Interviewer: What surface does this minibinder cover? The target is a surface-adhesin protein E-like domain-containing protein from a Betaproteobacteria bacterium.

Target: MKSLVMLLILSLQTAAWAEWVKVDETDKTVIYIDPERIQKNAQFPTAWQLSDYRSPTQRGVLSSQNLIEFDCKAKRRRTLAFVSHSENMGEGPAKFKNLKAGQWHPVPHDSVAEKIMEMACEQ

Starting binder: EEEEDFDSEDPIDQFERFVNRLKEKYLENGVSDPRLKRAIRAFIKAVDNADGEVVFYFDLDSVDDDELLRKLEEFLNQ

The predicted pose of the binder on its target:
């Protein structure tokens, strides 16, 4: 009895949480955020951003998922990890991964990063 | 002093620039330590054939050649 319930919960979780909401776009890239994967920790919220490219990069990447951490008080951000794909919209297996946190950068006013910070820092 | 651009801030663009900078500095115009040249060629080949590889990038001017060789050998032996 208990094993069947655990299997159903796991399968429902994997199917239900991949919904990208468009935030902005450039001539090269459409930018999305996943509101269901915003993690509102005590100090530094995180969010997954998808960059979907109109043309492949030099090494054949068509999309990247970036885990971004925000310092809501100081209005700074950094990338904690990225995963890149040879298919659009984060589809298919990862091509490249990087798991080393980057440097903190100020979030510019009137930027795409500011839009995402407002969503991630929203109470 | 580099201008900030949303596309140039993208980690995948930083990584691809790192690979291109590595080729330029050490394979086209750099000092030819044979061990380092072999490691760089192997890294670039692994990157070109990547299928889920955990990669790295950094400011090449922040390390000397011995440290660069150590980082490349760590990657190639994983």
């Amino acid at each position: 009895m208990k094993s069947l319930v655990m299997l159903l919960i796991l399968s429902l979780q994997t199917a239900a949480w991949a919904e990208w909401v468009k935030v902005d776009e450039t001539d090269k890239t459409v930018i999305y955020i996943d509101p269901e994967r915003i993690q509102k920790n005590a100090q530094f919220p995180t969010a997954w951003q998808l960059s979907d490219y109109r043309s492949p990069t030099q090494r054949g990447v068509l999309s990247s998922q970036n885990l971004i951490e925000f310092d809501c008080k100081a209005k700074r951000r950094r990338t904690l990890a990225f995963v890149s794909h040879s298919e659009n919209m984060g589809e298919g297996p990862a091509k490249f991964k990087n798991l080393k946190a980057g440097q903190w950068h100020p979030v510019p006013h009137d930027s795409v990063a500011e839009k995402i910070m407002e969503m991630a820092c929203e109470q | 002093e580099e201008e900030e651009d949303f596309d140039s801030e993208d980690p995948i663009d930083q990584f691809e620039r790192f690979v291109n900078r590595l080729k330029e500095k050490y394979l086209e115009n750099g000092v030819s330590d044979p061990r380092l040249k072999r490691a760089i060629r192997a890294f670039i080949k692994a990157v070109d054939n990547a299928d889920g590889e955990v990669v790295f990038y950094f400011d090449l001017d922040s390390v000397d050649d011995d440290e660069l060789l150590r980082k490349l050998e760590e990657f190639l032996n994983q």

Designer: It covers a sheet face bearing target Y53, F82 and F96, a loop carrying R59, and an exposed strand edge around K97. All structures and outcomes here come from computation, with no assay behind them.

Interviewer: Binder A50 and V55 both touch target F96, and V55's backbone bonds to K97 and N98. Does A50V+V55A improve, impair or maintain binding?

Designer: It likely impairs it severely, and no reliable complex emerges. Enlarging one side chain while shrinking the other may spoil the fit around F96.

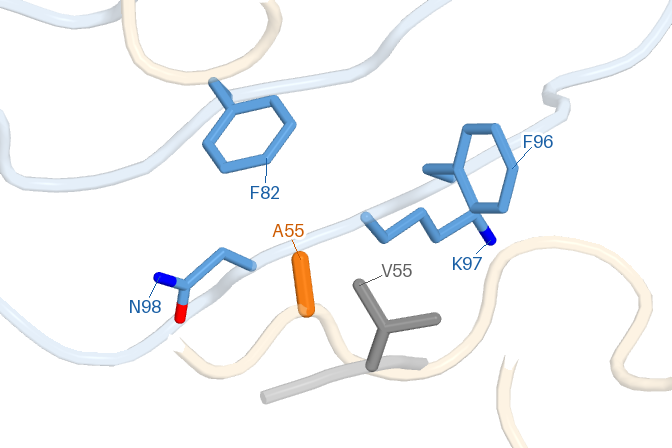
V55A near target F96, K97 and N98, with the old side chain gray, the new one orange and target residues blue. Here and below, any dashes link polar atoms that lie close in one sampled model; the text goes by what most predictions agree on, which may be fewer bonds.

Interviewer: Binder P11 rests on target N66, T79 and F82, and V47 on F96. What does P11K+V47I do to complex formation?

Designer: It is predicted to be strongly disfavoured. The binder shifts, K11 keeps only F82, and I47 moves to target R59. Lost hydrogen bonds to target Y53 and T57 may outweigh the contacts gained elsewhere.

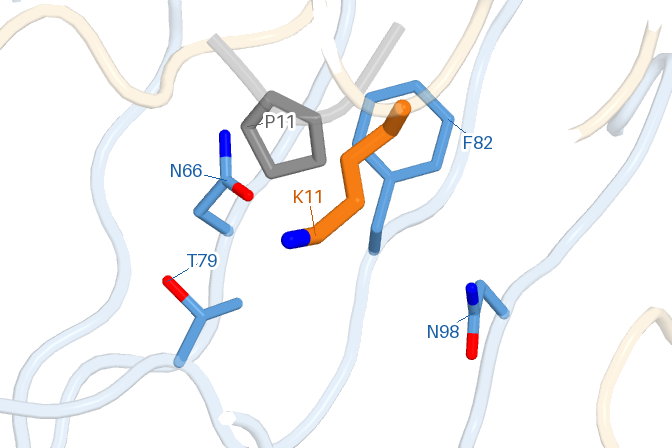
P11K beside target N66, T79 and F82.

Interviewer: Binder D7 has no consistent contact, and D51 grazes target A94 and K95. Is D7W+D51S a stronger or weaker binder?

Designer: Neither; predicted binding is comparable, so the parent stays. W7's backbone bonds to target R77, while S51 has no regular partner. Gains and losses in the shifted pose seem to cancel.

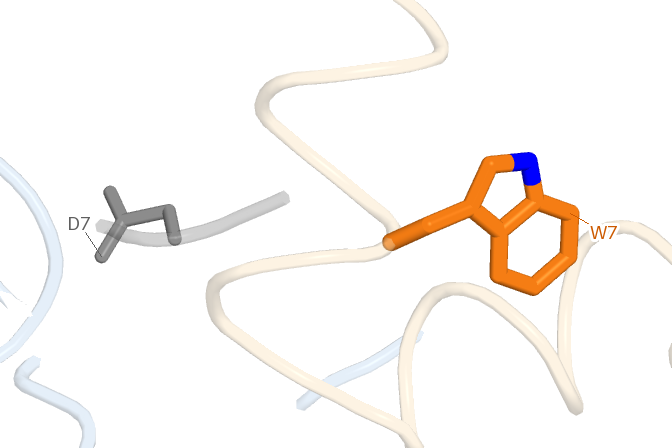
D7W, with the old binder overlaid on the new pose and no target residue near enough to draw.

Interviewer: Binder N20 hydrogen-bonds to target Q58 and R59. How would N20S+D51Y change the interaction?

Designer: It is expected to weaken it greatly, leaving no dependable pose. Serine may be too short to reach the loop, or tyrosine too bulky near target K95.

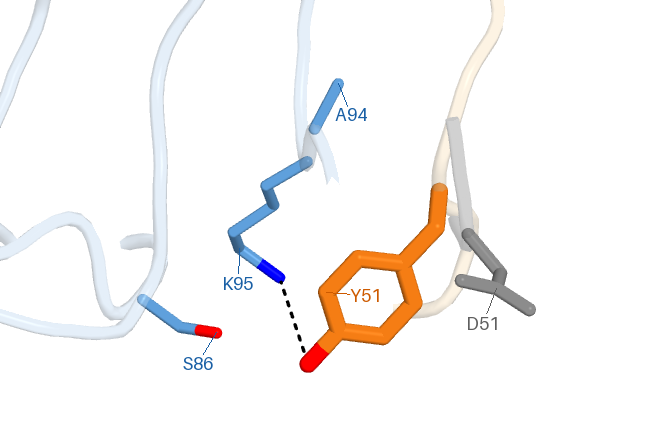
D51Y near target S86, A94 and K95.

Interviewer: Binder E9 brushes target R77 and H105. How would you classify E9Y+P11V, which also replaces the proline on F82?

Designer: Neutral in the prediction, and not kept. The binder sits differently, with V11 on target I31 and Y9 skimming R77 and T79, so a similar outcome conceals a different interface.

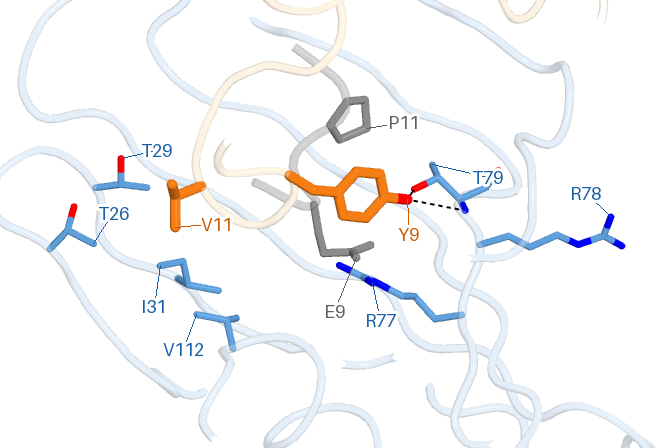
P11V and E9Y near target I31, R77 and T79, with the old binder overlaid on the new pose.

Interviewer: Binder V54 lies against target K97. Does P11V+V54I give the target a stronger partner than the parent?

Designer: No, a far weaker one is predicted, with no settled pose. Valine 11 is tolerated alongside Y9, so its effect may depend on context, or I54 may be at fault.

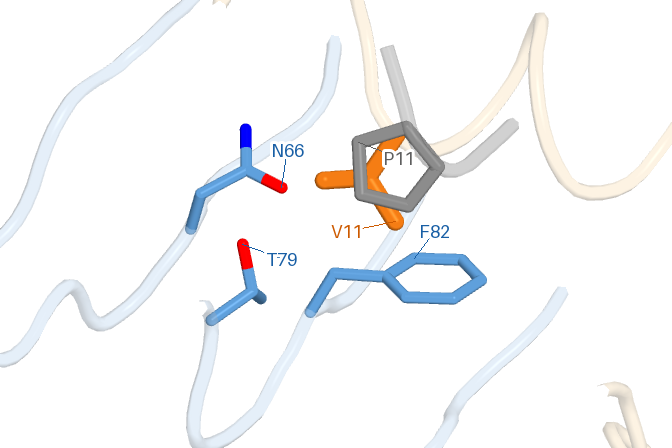
P11V beside target N66, T79 and F82.

Interviewer: Binder F6 has no stable contact, and V19 leans on target R59. What is your estimate for F6E+V19I?

Designer: It likely impairs binding. E6 reaches target H105, but I19 hardly meets R59. The binder shifts and E16 loses hydrogen bonds to target T57 and Q58, which may explain the decline.

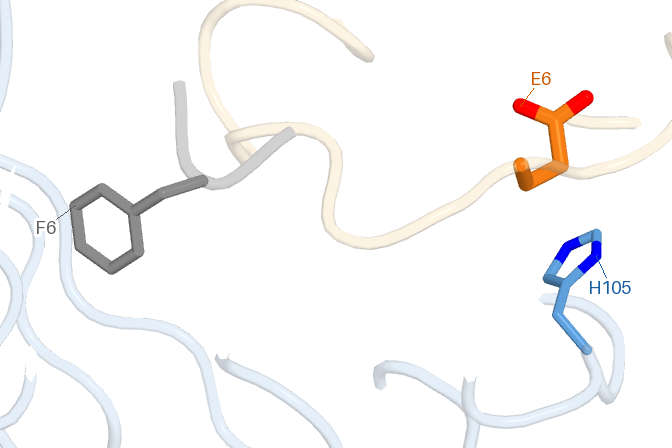
F6E near target H105, with the old binder overlaid on the new pose.

Interviewer: Binder F15 and V47 both contact target F96. What do you predict for F15L+V47E?

Designer: Complex formation is predicted to be heavily disfavoured, with no credible arrangement. Losing an aromatic ring and placing a charge beside F96 could each disrupt this hydrophobic cluster.

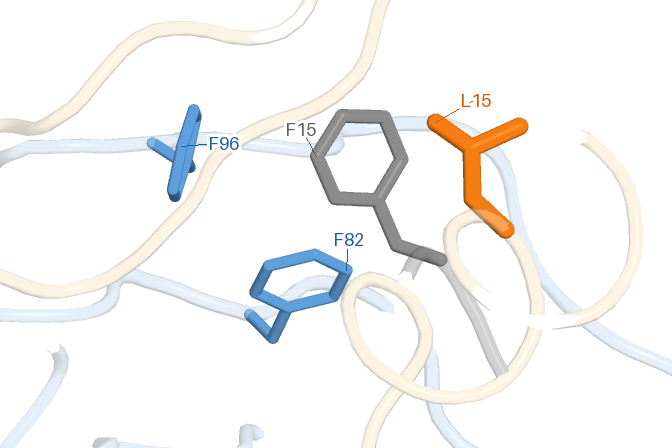
F15L near target F82 and F96, with the mutant overlaid on the parent's pose.

Interviewer: And F15L+A50L, again replacing two neighbours of target F96: stronger or weaker?

Designer: Much weaker by prediction, again without a clear pose. Both residues remain hydrophobic, so shape probably matters too, though neither substitution is seen alone.

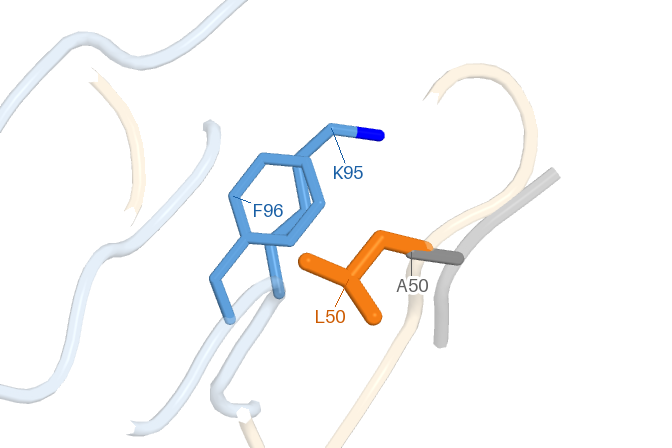
A50L beside target K95 and F96, with the mutant overlaid on the parent's pose.

Interviewer: Binder D10 hydrogen-bonds to target Y53, and E16 to T57 and the backbone of Q58 and R59. How would D10S+E16R affect the interaction?

Designer: It is expected to weaken it sharply, and the binder finds no convincing position. Two hydrogen-bonding carboxylates disappear, and the new arginine probably repels target R59.

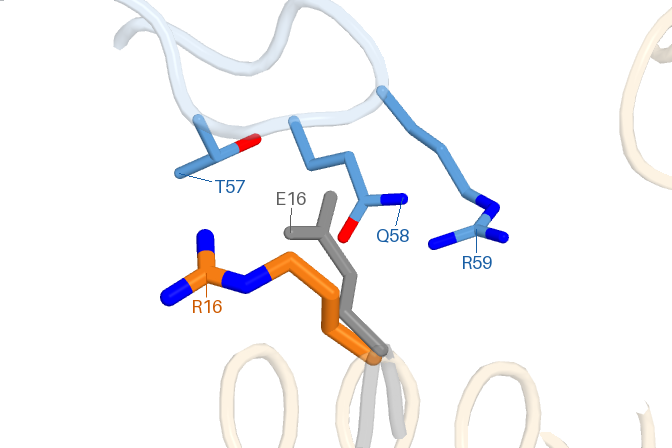
E16R near target T57, Q58 and R59, with the mutant overlaid on the parent's pose.

Interviewer: P11I+F15D replaces the binder residues on target F82 and F96. How does it classify?

Designer: As strongly affinity-reducing in the prediction, with no trustworthy complex. Burying aspartate against an aromatic ring would be costly, and isoleucine may fit poorly in proline's place.

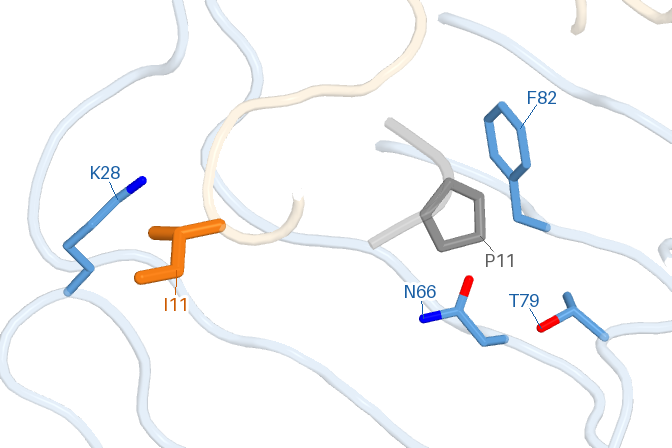
P11I near target N66, T79 and F82, with the mutant overlaid on the parent's pose.

Interviewer: Binder N20 bonds to target Q58 and R59, while D61 has no lasting contact. Is N20D+D61E a stronger partner?

Designer: Yes, it is predicted to be stronger and becomes the parent. D20 forms a salt bridge with target R59, and E61 hydrogen-bonds to H105 and the Q103 backbone. Added charge and longer reach could both help. The pose also shifts, bringing binder F15 onto target F82.

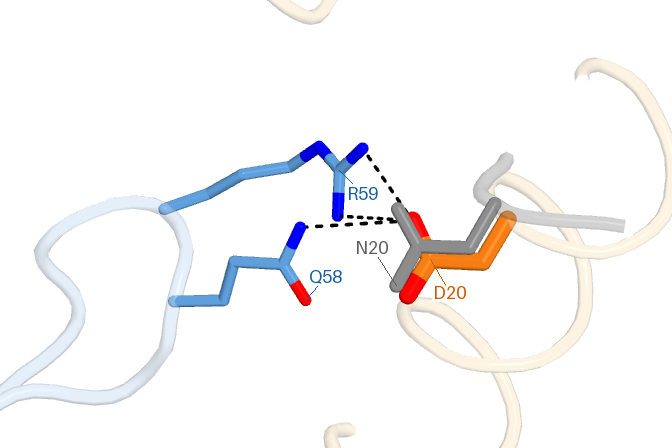
N20D beside target Q58 and R59.

Interviewer: In this parent, binder Y57 sits on target L99, and F58's backbone bonds to N98. Your estimate for Y57S+F58I?

Designer: It likely improves binding, and both substitutions carry forward. S57 only brushes target N98, L99 and K100, while I58 keeps the backbone bond. These contacts don't explain the gain.

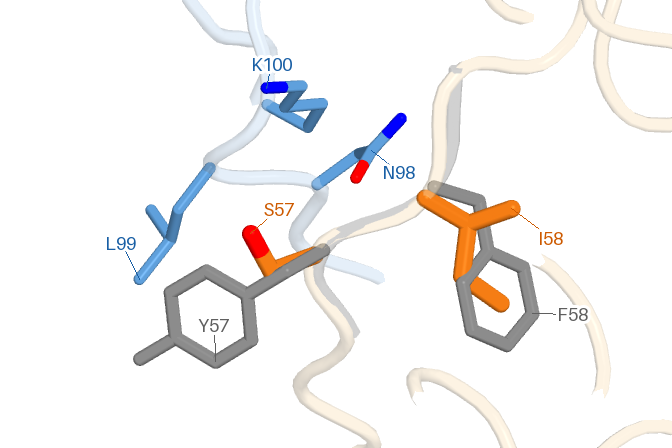
Y57S and F58I near target N98, L99 and K100.

Interviewer: Binder D48 forms a salt bridge with target R59. V54 now touches F96 and pairs with the K95 and K97 backbone. What happens to complex formation with D48E+V54A?

Designer: It is predicted to be disfavoured, although all those contacts survive. The cause is unclear, but alanine offers less surface and favours strands less than valine does.

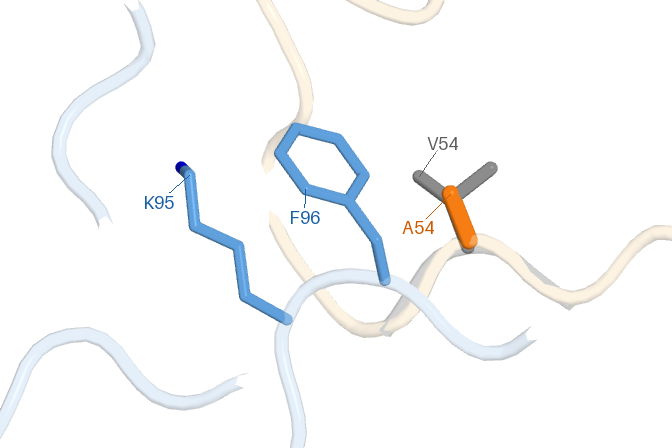
V54A beside target K95 and F96.

Interviewer: Binder I12 nestles among target Y53, T57, V61 and F82, while S57 skims N98 to K100. Is I12L+S57P stronger or weaker?

Designer: Far weaker, as modelled. L12 retains only target Y53 and V61, binder F56 loses its backbone bond to L99, and E16 its bond to the R59 backbone. Leucine may fit the pocket poorly, and proline may distort the neighbouring strand.

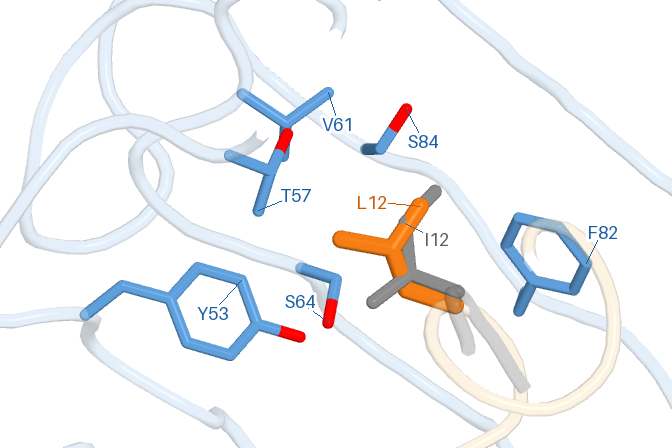
I12L among target Y53, T57, V61 and F82.

Interviewer: Binder E4 touches target P108, and E9 has a salt bridge with R77. How would E4N+E9F change the interaction?

Designer: It is predicted to strengthen it, making this the parent. N4 just grazes target S111, F9 lies against R77 and H105, and binder F6 gains V112. An aromatic face against arginine and histidine may more than repay the lost salt bridge, though N4 could contribute.

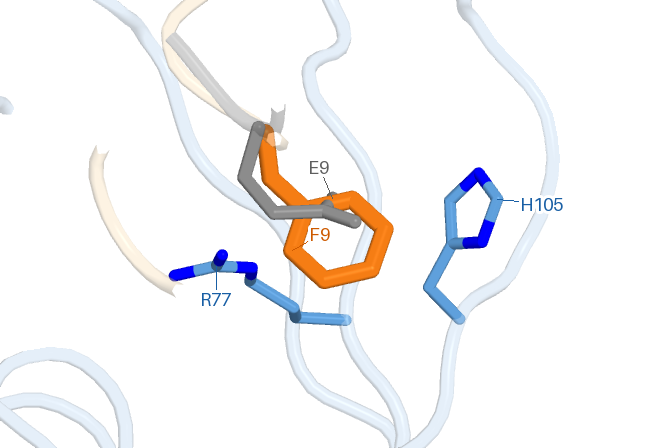
E9F beside target R77 and H105.

Interviewer: Which design comes out best overall?

Designer: That one, carrying E4N+E9F+N20D+Y57S+F58I+D61E. Its modelled interface is confident, and its predicted binding far exceeds the start's.

Final binder: EEENDFDSFDPIDQFERFVDRLKEKYLENGVSDPRLKRAIRAFIKAVDNADGEVVFSIDLESVDDDELLRKLEEFLNQ

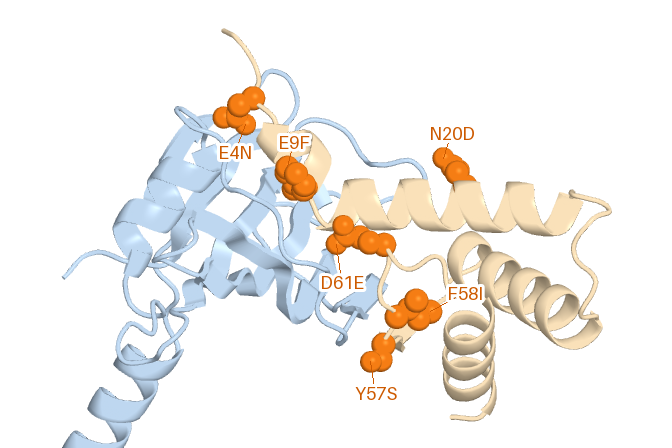
The whole final complex, target pale blue and binder pale orange, with side chains that differ from the start as orange spheres.

Interviewer: What does this target want from a binder?

Designer: Substitutions come in pairs, so individual credit is uncertain. The predictions favour a closely fitted hydrophobic centre: binder P11 and I12 on the sheet around target F82, and F15, V47, a small A50 and V54 around F96. Binder residues 54 to 56 pair with the target's strand edge, while aromatic F6 and F9 cover the patch around R77.

They also favour acids at the rim: binder D10 at target Y53, E16 and D48 at R59, and E61 at H105. Binder D20 stays, though its salt bridge is absent from the final model. Mutants that put charge or extra bulk beside target F96, arginine near R59, or proline just after the binder's pairing strand all fare poorly in the predictions, so those are the changes to avoid.